# Substitutions in a minibinder against a halobacterial TF-B3 domain-containing protein

The target is a TF-B3 domain-containing protein from Halobacteria.

Target sequence: MVPVADRIVLSFAPSTADGDPWSGVDTEWIVDELRGDTYQQYLRRAHGGPVAVGEEWAEFVSCGCATPQDVVLRVEHVESGTALGDTTTLDVHPRDDDEAVSQ

Starting binder sequence: SSQIFRFRDGDRDVQVFSHKDGGDLAVRLGGRNMEIENAEERIEKLEDFLKENFPEEYEEALRPGEAVIEISEENMEKLIREVLGINQ

Every structure and binding outcome here is a computed prediction, and none has been measured in an experiment.

## Pro64Asp

What happens when aspartate replaces proline in the binder's second helix? The result is a large predicted gain. Pro64 only grazes the target's Gln41, whereas the negatively charged Asp64 forms a salt bridge with Arg45 on a target helix. That pairing probably helps, as may removing a proline from a helix. Binder Ala26 also gains contact with target Phe60, and binder Glu66 with target Thr38. This mutant becomes the incumbent, the best design so far and the base for further substitutions.

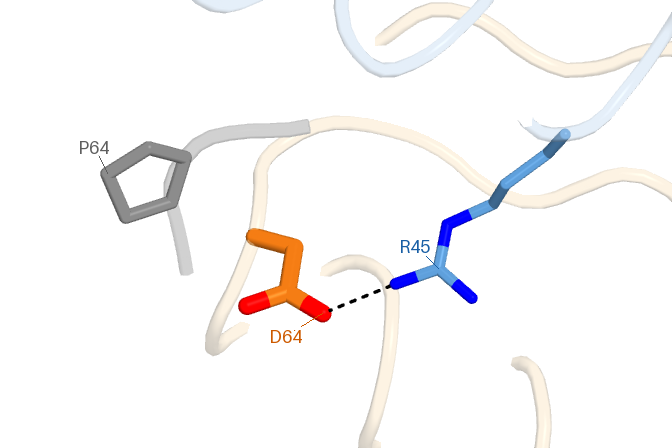
Pro64Asp beside target Arg45, with the old side chain in gray, the new one in orange and the target in blue. Each close-up shows one of several predicted models, with close polar atoms joined by dashes; the text goes by what most predictions agree on, which may be fewer bonds.

## Ile4Trp/His19Asp

How does the binder fare with tryptophan on its first strand and aspartate on its second? It scores far below the incumbent. Ile4 nestles against target Thr38, Tyr39 and Tyr42, while His19 hydrogen-bonds to target Ser62 and lies along Cys63 and Gly64. The mutant cannot be placed reliably on the target, so the added bulk, the new charge or both could be responsible.

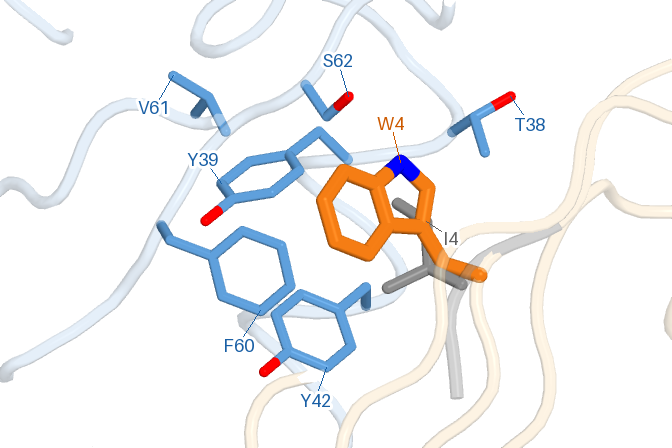
Ile4Trp with target Thr38, Tyr39, Tyr42, Phe60, Val61 and Ser62.

## Asn33Leu

Does leucine at binder loop position 33 make a difference? Predicted binding is about the same, and the incumbent stays. Leucine gives up asparagine's hydrogen bond to target Asp70, but still touches that residue, Phe60 and Pro68, and adds Gln69. The bond appears dispensable, or is offset by the extra contact.

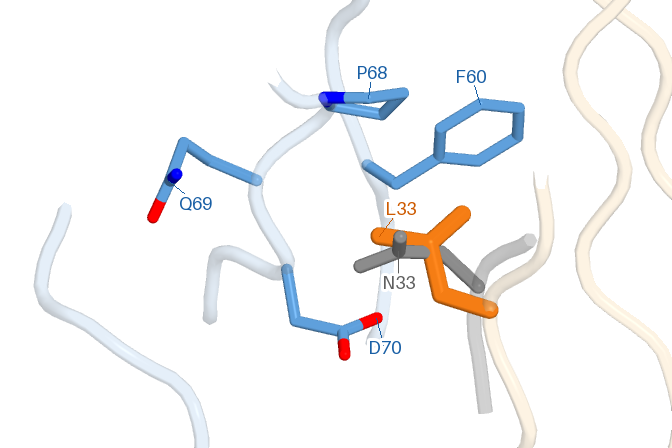
Asn33Leu with target Phe60, Pro68, Gln69 and Asp70.

## Gly31His

What about histidine in place of a nearby loop glycine? The calculation disfavors it. Gly31 brushes target Asp70, His31 finds no lasting partner, and binder Asn33 loses touch with target Pro68. These small shifts explain little, though the loop may rely on glycine's backbone freedom.

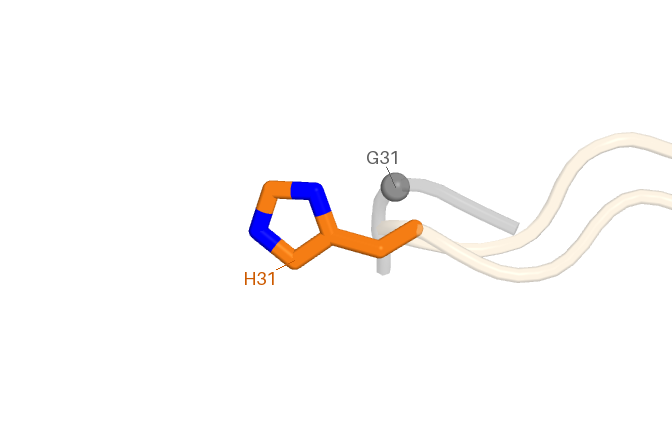
Gly31His, with no target residue near enough to be drawn.

## Glu66Asp

Does shortening the acidic side chain on the binder's fourth strand matter? The mutant scores about level with the incumbent and is not kept. Asp66 no longer reaches target Thr38 or Gln41, but retains the contact with Tyr42 and the salt bridge to Arg45. Glutamate's extra reach seems to add little.

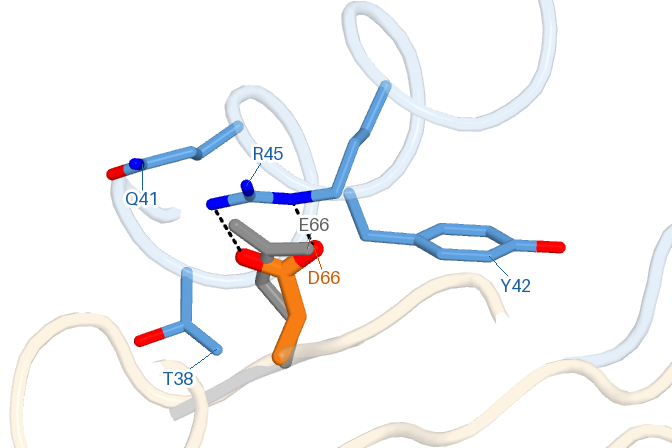
Glu66Asp with target Thr38, Gln41, Tyr42 and Arg45.

## Arg8Phe

What does an aromatic ring do at position 8 of the first strand? It brings a large predicted loss. Arg8 rests against target Ala46 and hydrogen-bonds to its backbone. A phenylalanine side chain cannot donate such a bond, which is a plausible cause, although the mutant's own binding arrangement is uncertain.

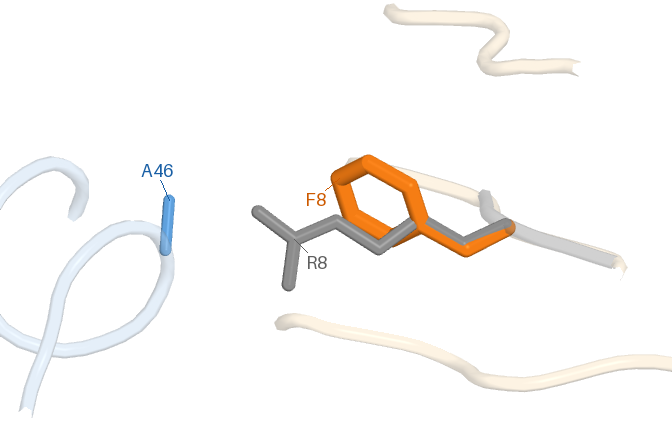
Arg8Phe, laid onto the incumbent's pose, near target Ala46.

## Val27Ile/Arg28Ile

How do neighboring isoleucines on the third strand fare? This mutant is expected to be a far weaker binder. Val27 hardly meets the target, but Arg28 lies against target Phe60 and forms a salt bridge with Asp70. Losing the arginine is the likelier cause, yet with paired substitutions and no dependable model of the complex, that remains an inference.

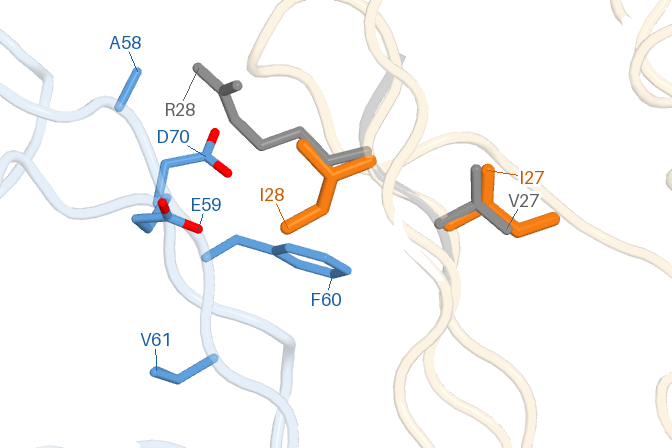
Val27Ile/Arg28Ile, overlaid on the incumbent's pose, with target Ala58 to Val61 and Asp70.

## Gln15Met/Asn33Leu

What if methionine on the second strand accompanies the loop leucine? The pair is predicted to bind more weakly. Gln15 hydrogen-bonds to target Tyr42 and Glu59, while Met15 offers only nonpolar contact with Tyr42 and Phe60. Binder Arg28 gains a bond to the backbone of target Ala58, evidently too little to compensate. Leu33 sits as it does alone, where it changes little, so suspicion falls on the lost glutamine.

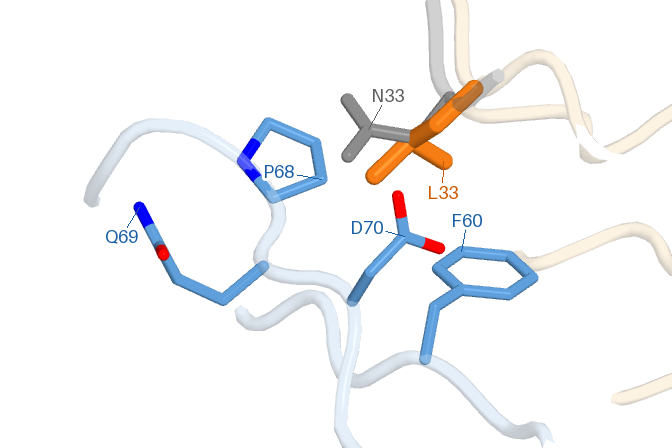
The Asn33Leu half of the pair, with target Phe60, Pro68, Gln69 and Asp70.

## Arg28Leu

What happens when binder Arg28 alone changes, this time to leucine? The calculation strongly disfavors it and settles on no reliable complex. Leucine could in principle cover target Phe60, but it cannot pair with Asp70, suggesting that this site calls for arginine's charge or reach.

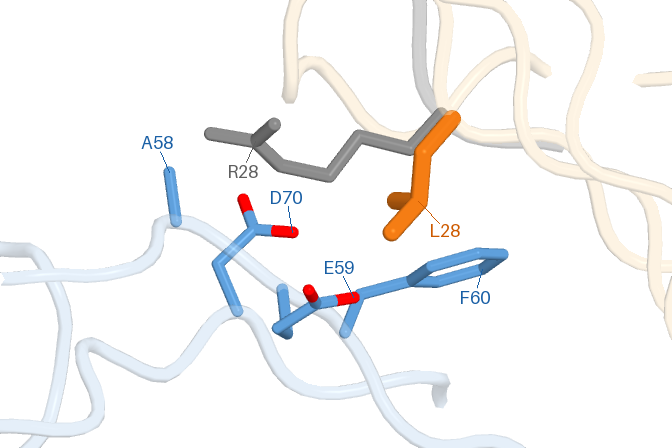
Arg28Leu, laid onto the incumbent's pose, with target Ala58, Glu59, Phe60 and Asp70.

## Arg6Leu/Asp64Ser

How does removing a charge from both the first strand and the second helix play out? The prediction is essentially unchanged, and the incumbent remains. Position 6 loses its hydrogen bond to target Tyr42 and its salt bridge to Glu59, although leucine fits against Tyr42 and Ala46. Ser64 gives up the bridge to target Arg45, and binder Val68 loses contact with Tyr42. Leucine's nonpolar contacts may compensate, but the separate effects cannot be untangled.

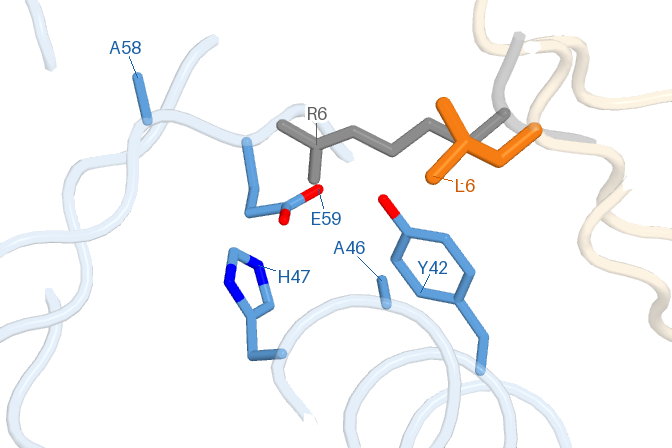
Arg6Leu with target Tyr42, Ala46, His47, Ala58 and Glu59.

## Phe17Leu

What follows from swapping the second strand's phenylalanine for leucine? The predicted loss is large. Phe17 spans target Glu33, Tyr39, Phe60, Val61 and Ser62, while Leu17 lets go of the helical residues Glu33 and Tyr39. Binder Ile4, Asp24 and Asn33 also lose contacts, so the smaller side chain may loosen the wider fit.

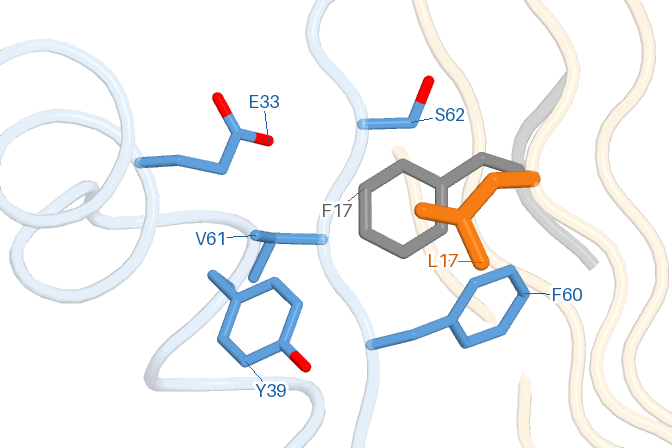
Phe17Leu with target Glu33, Tyr39, Phe60, Val61 and Ser62.

## Phe17Lys/Asn33Leu

And lysine at position 17, together with the loop leucine? This mutant scores far below the incumbent. Lys17 reaches target Tyr39 and hydrogen-bonds to the Phe60 backbone, but loses Glu33 and Val61. Leu33 again lacks the bond to target Asp70, and binder Glu35 parts from target Pro68. Since Asn33Leu alone is neutral, the cost may lie in putting a charge between aromatic residues.

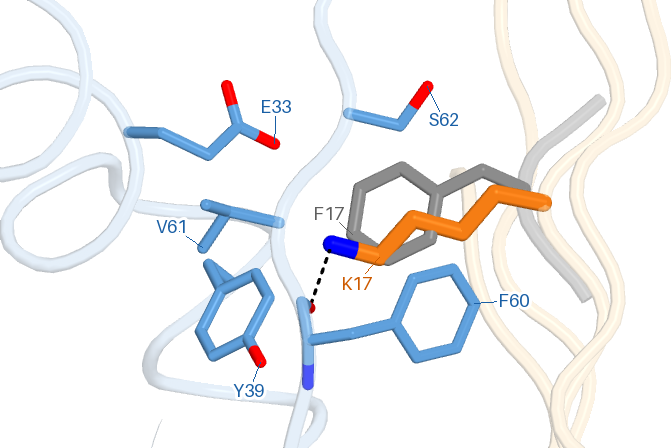
Phe17Lys with target Glu33, Tyr39, Phe60, Val61 and Ser62.

## Glu66Thr

How does threonine do at position 66 of the fourth strand? It is favored by the calculation and joins Asp64 in a new incumbent. Thr66 gives up the salt bridge to target Arg45 and the contact with Thr38, but stays against Gln41, Tyr42 and Arg45, and its backbone now hydrogen-bonds to that arginine. Binder Asp64 also settles against Arg45. Threonine's branched side chain suits strands and may help hold the backbone in position.

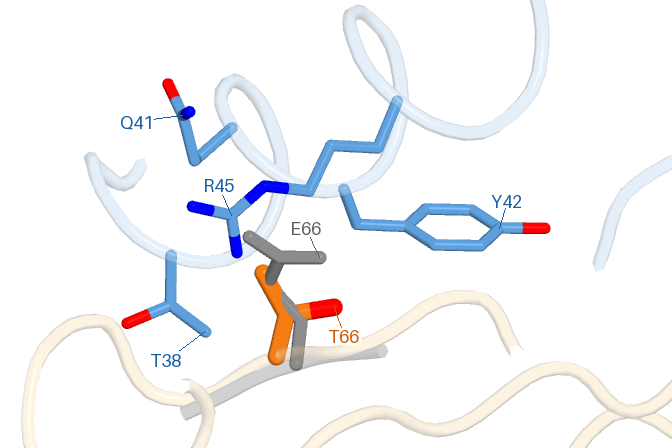
Glu66Thr with target Thr38, Gln41, Tyr42 and Arg45.

## Arg6Ile

What does isoleucine do at binder position 6? The mutant is predicted to bind far more weakly. Ile6 still touches target Tyr42, but loses the hydrogen bond to it and the bridge to Glu59. Binder Asn33 and Glu35 leave target Pro68, and binder Val68 leaves Tyr42. The earlier Leu6 mutant lacks the same polar bonds without penalty, so shape may matter: leucine reaches target Ala46 and isoleucine does not. Those mutants also differ at positions 64 and 66, however.

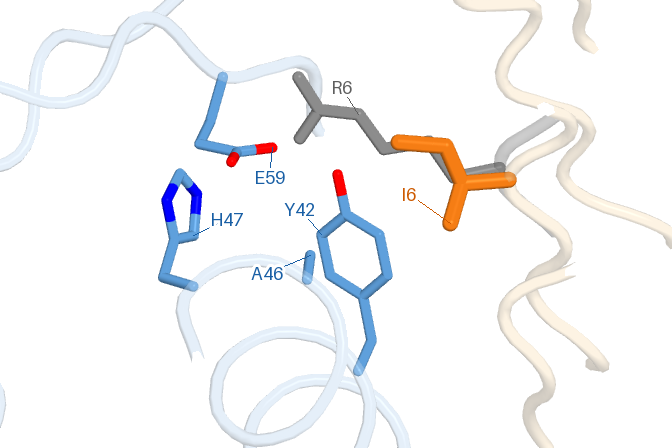
Arg6Ile with target Tyr42, Ala46, His47 and Glu59.

## Ile4Met/Arg8Leu

How do methionine and leucine fare together on the first strand? They score below the incumbent. Met4 keeps target Tyr39 and Tyr42 but misses Thr38, and Leu8 loses the bond to the target's Ala46 backbone without finding another partner. Either change could account for the drop.

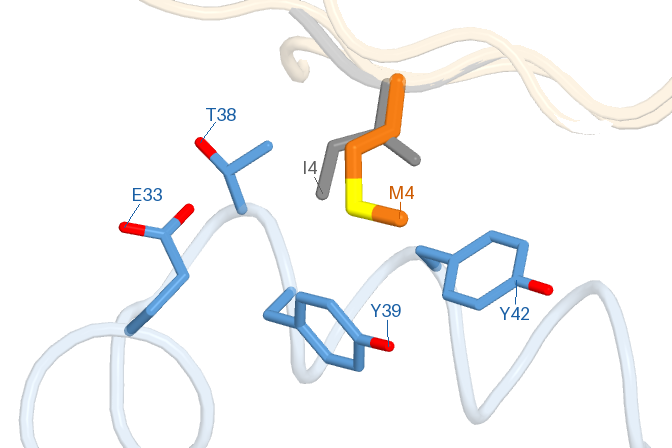
Ile4Met with target Glu33, Thr38, Tyr39 and Tyr42.

## Phe17Gln/Glu35Gln

What if strand position 17 and loop position 35 both become glutamine? The prediction is roughly a tie, so the incumbent stands. Gln17 trades the ring's broad coverage for hydrogen bonds to the backbone of target Phe60 and Ser62 and to the Ser62 side chain. Gln35 touches target Pro68 just as glutamate does. The new bonds plausibly make up for the ring, even though binder His19 loses target Gly64 and binder Ala26 loses Pro68.

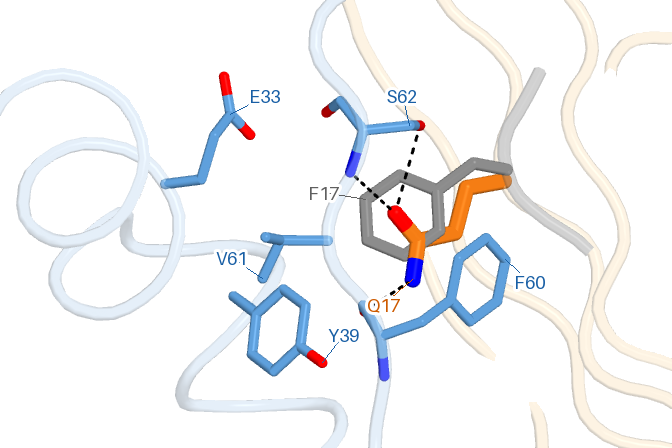
Phe17Gln with target Glu33, Tyr39, Phe60, Val61 and Ser62.

## Phe17Ser/Arg28Ala

What comes of small side chains at binder positions 17 and 28? The outcome is a predicted loss. Ser17 only skims target Phe60 and Ser62, apparently too short to bond as glutamine does. Ala28 still meets Phe60 but cannot bridge to target Asp70. Binder Gln15 also loses its bond to target Glu59, and binder Val68 its contact with Tyr42. Neither substitution can be singled out.

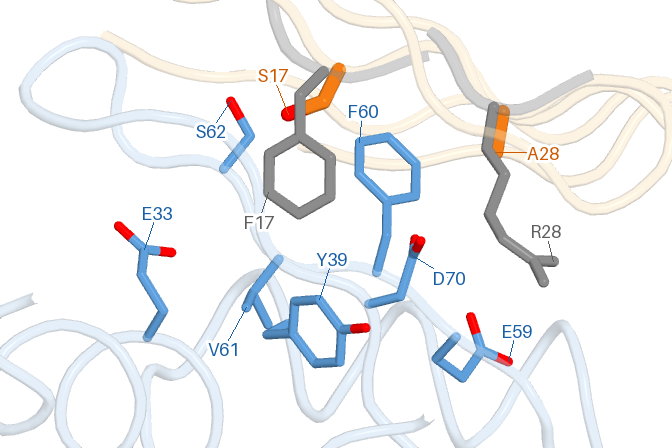
Phe17Ser/Arg28Ala with target Glu33, Tyr39, Glu59 to Ser62 and Asp70.

## Val27Leu/Arg28Trp

How does the third strand take leucine and tryptophan? The mutant is expected to be a weaker binder. Leu27, like valine, scarcely reaches target Phe60. Trp28 leans on that ring but forfeits the salt bridge to Asp70, while binder Gln15 gains contact with target Tyr42 and loses its bond to Glu59. The missing positive charge is an explanation consistent with every replacement of Arg28.

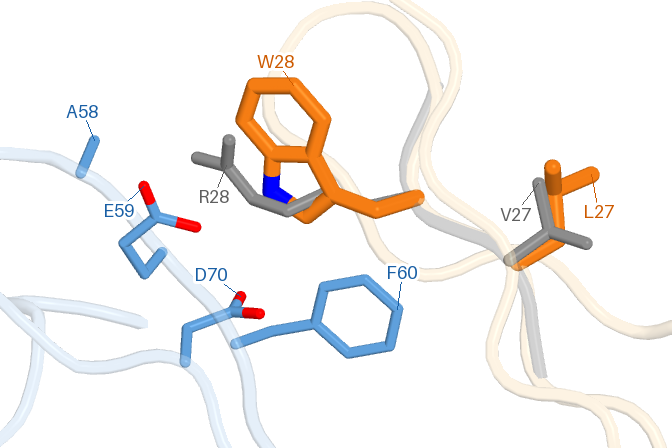
Val27Leu/Arg28Trp with target Ala58, Glu59, Phe60 and Asp70.

## Phe17Gln/Gly22Lys

What happens when glutamine at 17 comes with lysine at loop position 22? The pair is predicted to bind more tightly and becomes the incumbent. Gln17 again hydrogen-bonds to target Phe60 and Ser62. Where Gly22 has no stable contact, Lys22 bonds to the backbone of target Cys63 and lies against Gly64. Binder Asn33, meanwhile, loses its hold on target Phe60 and Pro68 and its bond to Asp70. The earlier tie with Gln17 hints that lysine contributes, but neither substitution is tested alone.

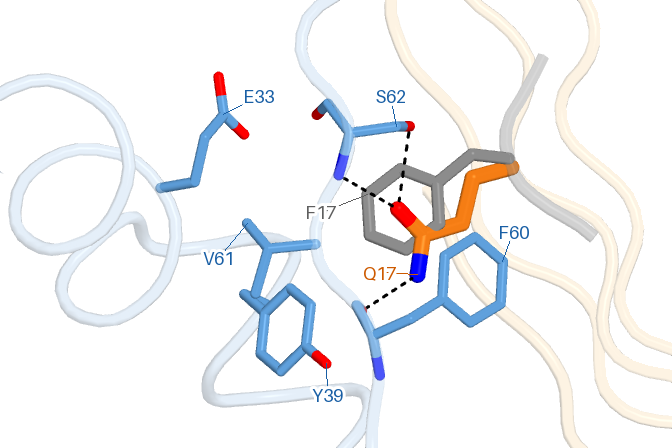
The Phe17Gln half of the pair, with target Glu33, Tyr39, Phe60, Val61 and Ser62.

## Phe17Gln/Gly22Lys/Pro64Asp/Glu66Thr together

This last incumbent is the best design overall, and its predicted binding is far stronger than the starting binder's.

Final sequence: SSQIFRFRDGDRDVQVQSHKDKGDLAVRLGGRNMEIENAEERIEKLEDFLKENFPEEYEEALRDGTAVIEISEENMEKLIREVLGINQ

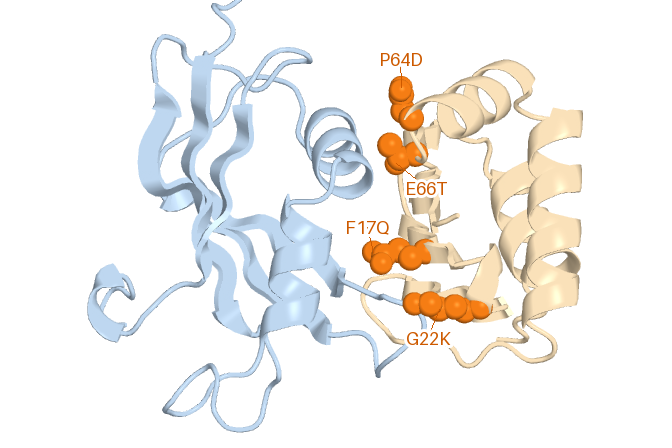
The whole final complex, with the target in pale blue, the binder in pale orange and the side chains that differ from the start as orange spheres.

## What this target wants from a binder

Along the target's helix, the predictions favor nonpolar contact around Tyr39, Tyr42 and Ala46, supplied by binder Ile4 and Val68, with polar partners alongside. Target Arg45 is met by the acidic Glu60 and Asp64 and by the backbone of Thr66. Arginine suits binder position 8, where it bonds to the Ala46 backbone, and position 6, where it links target Tyr42 and Glu59. Glutamine at 15 bonds to that same pair.

Along the target's strand and loop from Phe60 to Gly64, the predictions favor side chains that hydrogen-bond to exposed backbone, as binder Gln17, His19 and Lys22 do. Position 17 also accepts the broad ring of phenylalanine. At position 28 the preference is for arginine, which both covers target Phe60 and pairs with Asp70. Binder position 33 is more forgiving.

The calculations argue against leucine or lysine at 17, isoleucine at 6 and histidine at 31. They also disfavor every mutant that puts a hydrophobic residue at 8, 15 or 28, or that alters Ile4 or His19, although many of those changes come only in pairs. On this surface, trading a well-placed polar group for a greasy one never yields a predicted gain.